Target, a bacterial putative pre-16S rRNA nuclease: MQEQPRILALDVGTKTIGVAVSDPLGITAQAVETIRRQSVTQDLAQLQRLVQLYNPERFVVGYPLSMSGAPGPQAQFVETFVEHLRGLELPIDYIDERLTTKQAATALIATGMRRDKRKAVIDQQAAVLILQSYLDRRSRRQAAPDAHQEP

Starting minibinder, 65 residues: SEREREREIARALRRLYRAALGKLIKKYASGEISKETAIRFLEETLNQPGIPEEFREFLEYLKSQ

The site combined a helical face of the target, including Leu108, Gln125, Leu129 and Gln132, with a loop (Asp23 to Thr28) and a strand (Ala29 to Ala31). The binder's first helix crossed the helical face, while its second helix and the following loop met the target's loop and strand. All structures and binding changes here were computed, not observed. Each round mutated the best design so far, called the parent.

## Round 1: R3H

Binder Arg3, in the first helix, only grazed target Arg118. Incorporating R3H left predicted affinity about the same. His3 made no lasting contact, suggesting a peripheral position, and the parent was kept.

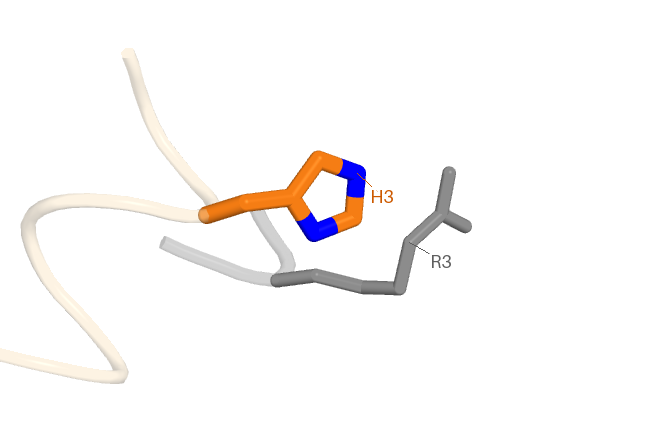
R3H, with no target residue near enough to draw; close-ups show old side chains gray, new ones orange and target residues blue. Only one of the repeated predictions is pictured each time, with dashes for its possible hydrogen bonds; the description keeps to bonds found in a majority of the models.

## Round 2: L13Y

Binder Leu13, in the first helix, lay against target Gln125, Val128 and Leu129. Introducing L13Y decreased predicted affinity. The variant could not be placed reliably and was dropped. Tyrosine was perhaps too bulky for this largely nonpolar patch.

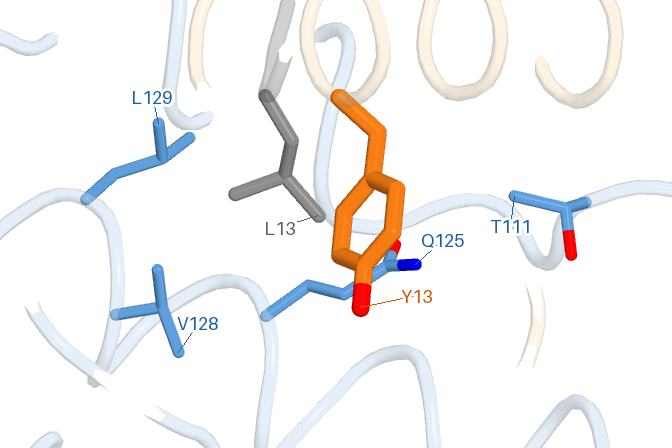
L13Y with target Gln125, Val128 and Leu129.

## Round 3: F41Y+Q48Y

Binder Phe41, in the second helix, touched target Asp23, Leu25 and Ile27. Binder Gln48, in the following loop, touched target Gln30 and hydrogen-bonded to the Ala31 backbone. The binding prediction for F41Y+Q48Y was a large loss. The discarded variant had no dependable modelled position, and neither tyrosine could be blamed alone.

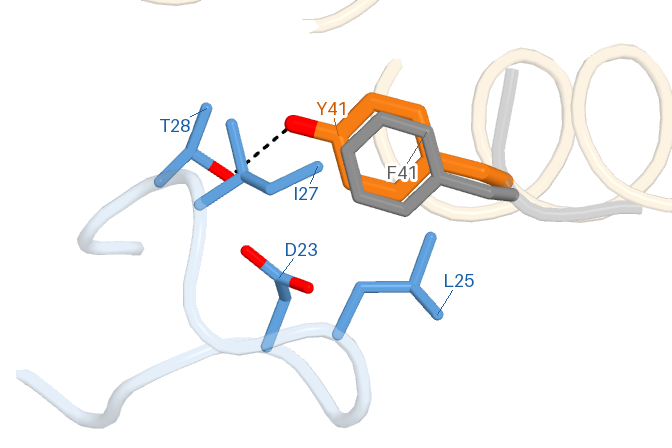
F41Y with target Asp23, Leu25, Ile27 and Thr28.

## Round 4: L16S

Binder Leu16, in the first helix, rested against target Gln132. L16S yielded a binder predicted to grip far less firmly, and the parent stayed. Its placement was uncertain, but small, polar serine probably could not cover the surface that leucine had.

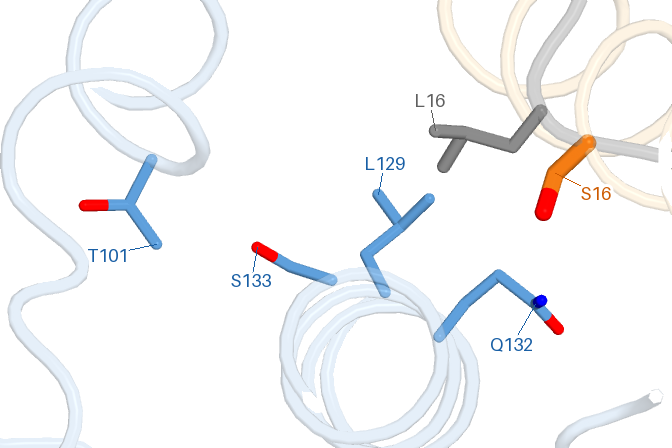
L16S with target Leu129, Gln132 and Ser133.

## Round 5: I33S

Binder Ile33, in the loop after the first helix, brushed target Gln2 and Leu25. I33S was a heavy loser for predicted binding and was rejected, with no reliable arrangement emerging. Such light contacts did not explain the loss; isoleucine may have supported the binder's own fold.

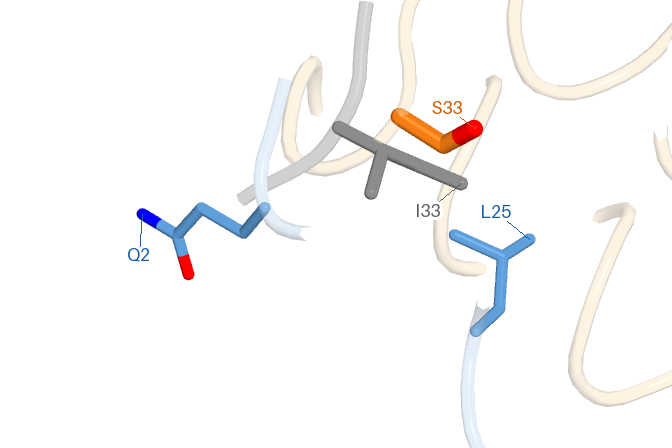
I33S with target Gln2 and Leu25.

## Round 6: P49R

Binder Pro49, in the loop after the second helix, had no persistent target contact. Incorporating P49R boosted predicted affinity, giving a new parent. Arg49 lay against target Val121 and Gln125, its long side chain apparently reaching a helix that proline could not. This seemed to outweigh contacts lost at binder Ala12, Thr37 and Thr45.

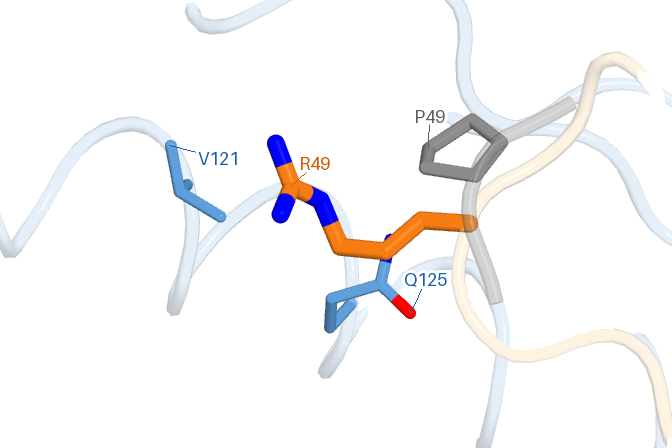
P49R with target Val121 and Gln125.

## Round 7: F41N

Binder Phe41 now touched target Asp23, Leu25, Ile27 and Thr28. Introducing F41N increased predicted affinity, and it was carried forward. Asn41 hydrogen-bonded to target Asp23 and still touched Leu25. Binder Ile33 and Thr37 also settled against that leucine, and binder Thr45 bonded to target Thr28. The small amide probably satisfied the carboxylate while letting its neighbors approach.

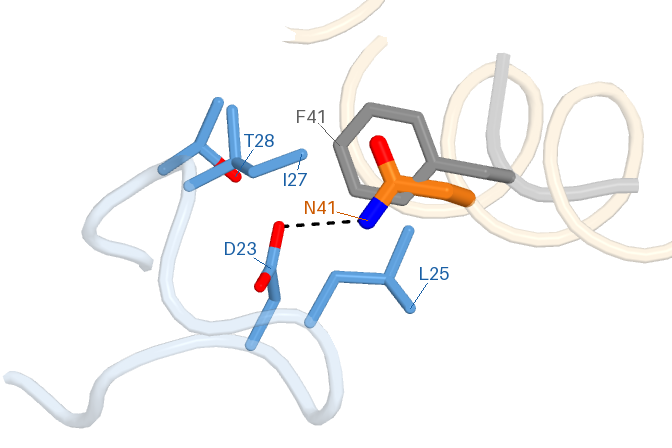
F41N with target Asp23, Leu25, Ile27 and Thr28.

## Round 8: E44R

Binder Glu44, in the second helix, skimmed target Pro24 and Gln30. The binding prediction for E44R was a large loss, so the parent stood. Arg44 rested against target Pro24, and binder Thr37 and Phe55 gained contacts, which left the loss unexplained.

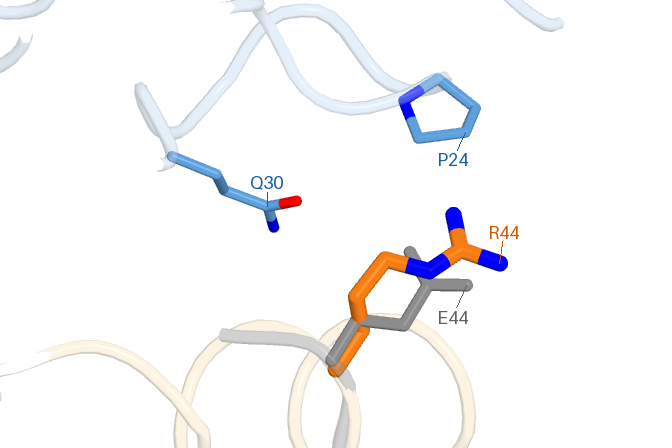
E44R with target Pro24 and Gln30.

## Round 9: F55N

Binder Phe55, in the third helix, lightly touched target Thr28. F55N yielded a binder expected to grip far less firmly. It could not be positioned with confidence and was set aside. The ring may have mattered mainly for packing within the binder.

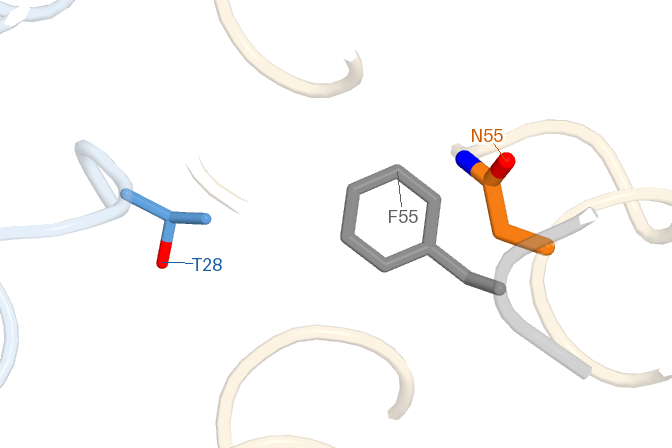
F55N, laid onto the earlier design's pose, with target Thr28.

## Round 10: E6F+L13F

In the first helix, binder Glu6 formed a salt bridge with target Arg118 and touched Ile122, while binder Leu13 met target Gln125, Val128 and Leu129. E6F+L13F fared far worse in predicted binding and was dropped. No trustworthy placement emerged. Losing the charge pair or crowding position 13, as suspected with tyrosine, could each have contributed.

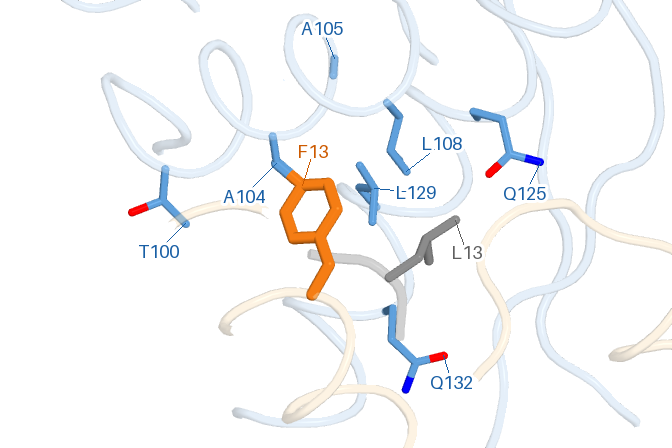
L13F with target Leu108, Gln125, Leu129 and Gln132.

## Round 11: E8D+F55M

Binder Glu8, in the first helix, had no stable contact in this parent, and binder Phe55 grazed target Thr28. Incorporating E8D+F55M sharply reduced predicted affinity, and neither was kept. Asp8 brushed target Thr101, Met55 still grazed target Thr28, and binder Leu16 lost target Ser133. Aspartate's poor helix propensity or the missing ring might have been responsible.

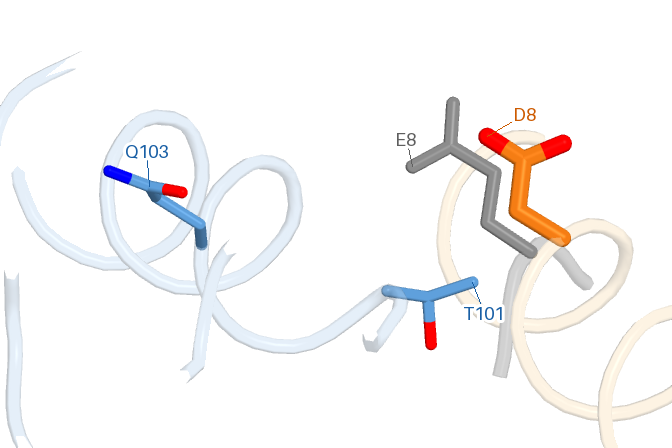
E8D with target Thr101 and Gln103.

## Round 12: Q48G

Binder Gln48 touched target Gln30 and hydrogen-bonded to the Ala31 backbone. Introducing Q48G decreased predicted affinity, so glutamine stayed. Gly48 made neither contact, probably loosening the hold on the target strand, although binder Phe55 settled against target Thr28.

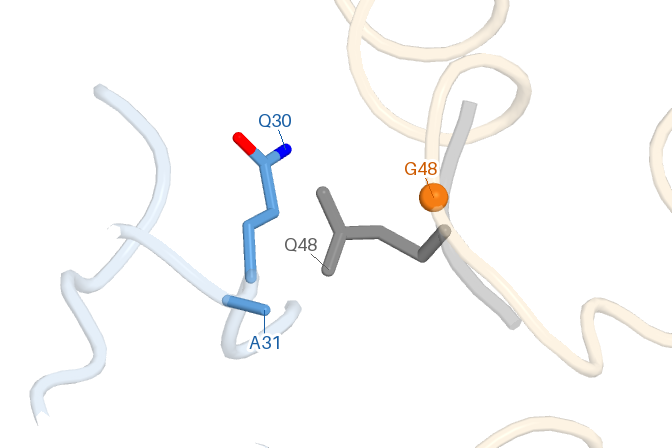
Q48G with target Gln30 and Ala31.

## Round 13: F55I

Binder Phe55 still made only glancing contact with target Thr28. The binding prediction for F55I was a large loss. The rejected variant's position was uncertain. Since isoleucine is also nonpolar, the ring's size and shape seemed to matter beyond its hydrophobicity.

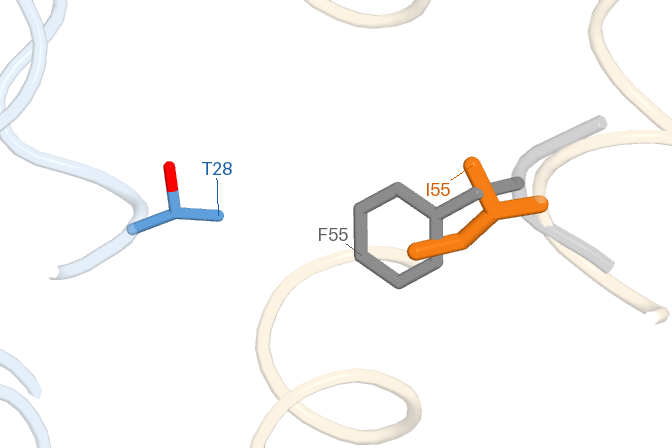
F55I with target Thr28.

## Round 14: K27L+E44R

Binder Lys27, late in the first helix, touched target Ile27, and binder Glu44 skimmed target Pro24 and Gln30. K27L+E44R yielded a binder predicted to grip more firmly, which became the parent. Leu27 contacted target Met1 and Ile27, and Arg44 met target Gln30. Binder Glu32 gained a backbone hydrogen bond with target Met1 and binder Thr45 bonded to target Gln30, while binder Lys23 lost target Ser139.

E44R alone had hurt the same parent, so Leu27 evidently made the difference, probably by pairing nonpolar surfaces. Whether Arg44 helped alongside it was unresolved.

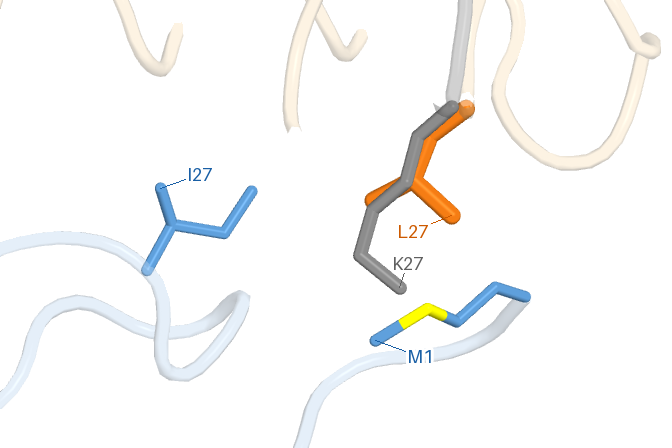
K27L with target Met1 and Ile27.

## Round 15: Q48L

Binder Gln48 retained its contact with target Gln30 and its bond to the Ala31 backbone. Q48L was a heavy loser for predicted binding and was discarded. Leu48 touched target Gln30 but, like glycine, lacked the hydrogen bond, a likely cause of both losses. Binder Thr45 also lost its bond to target Gln30, and binder Glu2 approached the like-charged target Asp116.

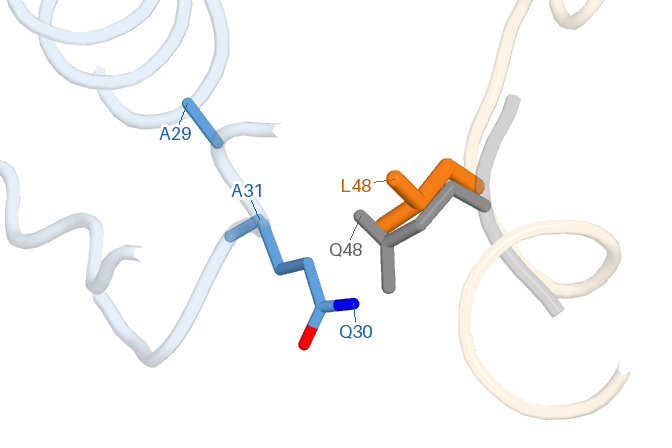
Q48L with target Ala29, Gln30 and Ala31.

## Round 16: Y17H

Binder Tyr17, in the first helix, touched target Thr28 and Gln132 and hydrogen-bonded to the Ala29 backbone. Incorporating Y17H greatly reduced predicted affinity, and the parent remained. His17 kept only target Gln132, its shorter side chain apparently unable to bridge from helix to loop and strand.

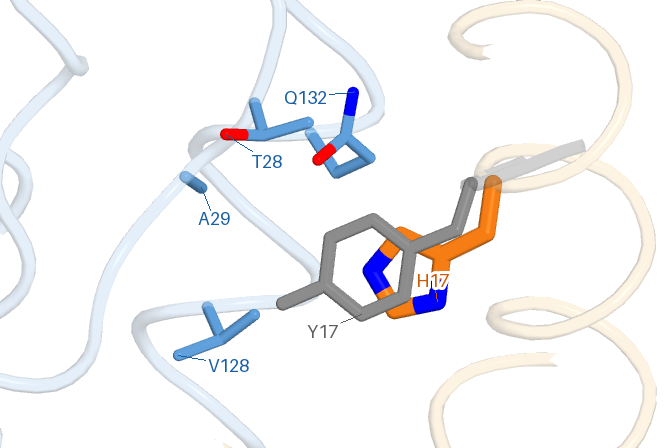
Y17H with target Thr28, Ala29, Val128 and Gln132.

## Round 17: Y17K

Binder Tyr17 again spanned target Thr28, Ala29 and Gln132. Introducing Y17K greatly decreased predicted affinity, so tyrosine stayed. Lys17 kept the bond to the target Ala29 backbone and added one to Gln132, yet lost Thr28, as histidine had. Binder Glu2, Ala12 and Leu16 also lost contacts. Hydrogen bonding seemed insufficient without tyrosine's broad ring.

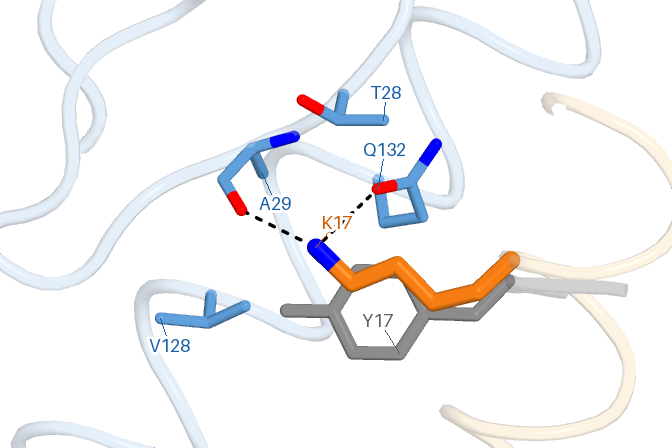
Y17K with target Thr28, Ala29, Val128 and Gln132.

## Round 18: L16V

Binder Leu16 now lay across target Gln132, Ser133 and Asp136. The binding prediction for L16V was a large loss, and it was not adopted. Val16 reached only target Gln132, and binder Glu2, Tyr17 and Arg49 each lost a contact. Like serine, valine was probably too short, and both favor helices less than leucine does.

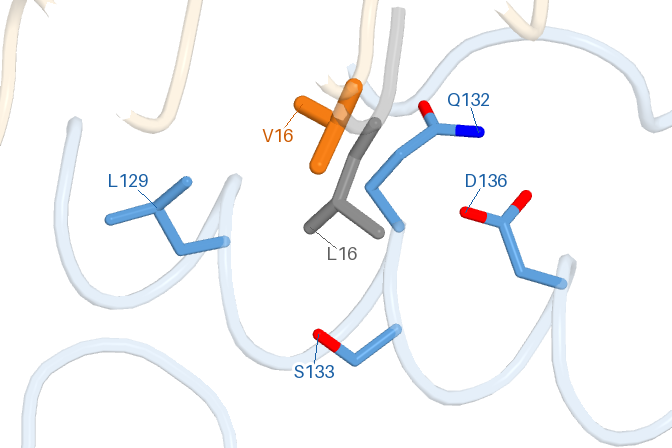
L16V with target Gln132, Ser133 and Asp136.

## Round 19: E2Y+G50N

Binder Glu2, near the start of the first helix, touched target Ile122, while binder Gly50, in the loop beside Arg49, had no lasting contact. E2Y+G50N yielded a binder predicted to grip more firmly, and both were kept. Tyr2 spread over target Leu108, Arg118, Lys119 and Ile122, and Asn50 hydrogen-bonded to target Gln125, although binder Thr45 lost its bond to target Gln30. The ring's added coverage and the amide pairing could both have helped; neither was tested alone.

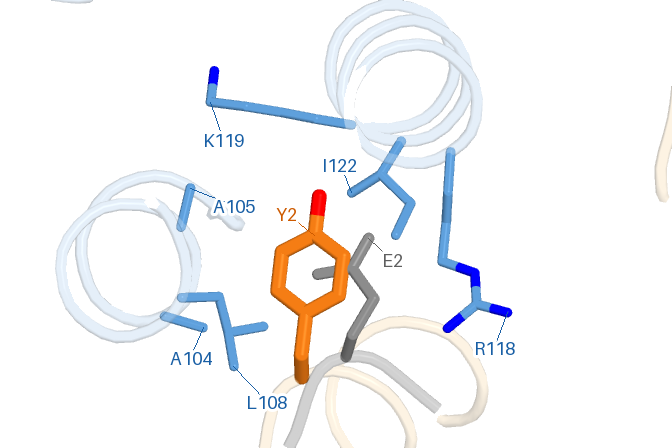
E2Y with target Leu108, Arg118, Lys119 and Ile122.

## What the predictions favored

The best design carried E2Y+K27L+F41N+E44R+P49R+G50N. Its interface was modelled with confidence, and its predicted binding far exceeded that of the starting design.

Final sequence: SYREREREIARALRRLYRAALGKLIKLYASGEISKETAIRNLERTLNQRNIPEEFREFLEYLKSQ

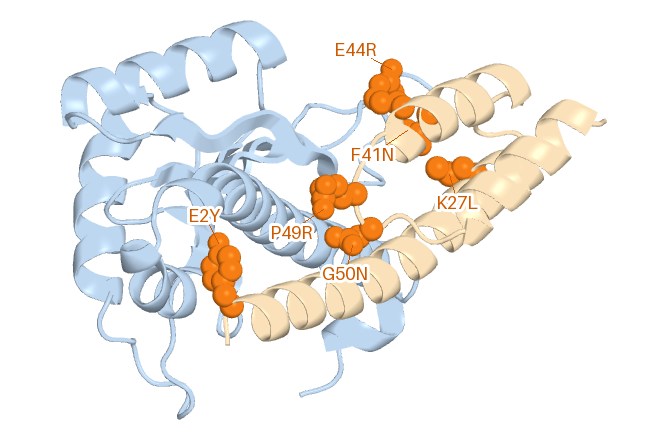
The final complex, with target pale blue, binder pale orange and side chains differing from the start as orange spheres.

On the target's helical face, the predictions favored leucine at binder positions 13 and 16, and tyrosine at 17 to link target Gln132 with Thr28 and Ala29. They favored the reach of Arg49 toward target Val121 and Gln125 and, as a pair, an aromatic ring at binder position 2 and an amide at 50.

Along the target's loop and strand, they favored nonpolar binder residues at 27 and 33 near target Met1, Leu25 and Ile27, a small amide at 41 for target Asp23, and glutamine at 48 for the target Ala31 backbone.

They argued against aromatic bulk at binder position 13, shorter side chains at 16, histidine or lysine at 17, losing the hydrogen bond at 48, and Arg44 without Leu27. They also disfavored the replacements tried at binder Ile33 and Phe55, where light target contact did not mean freedom to mutate.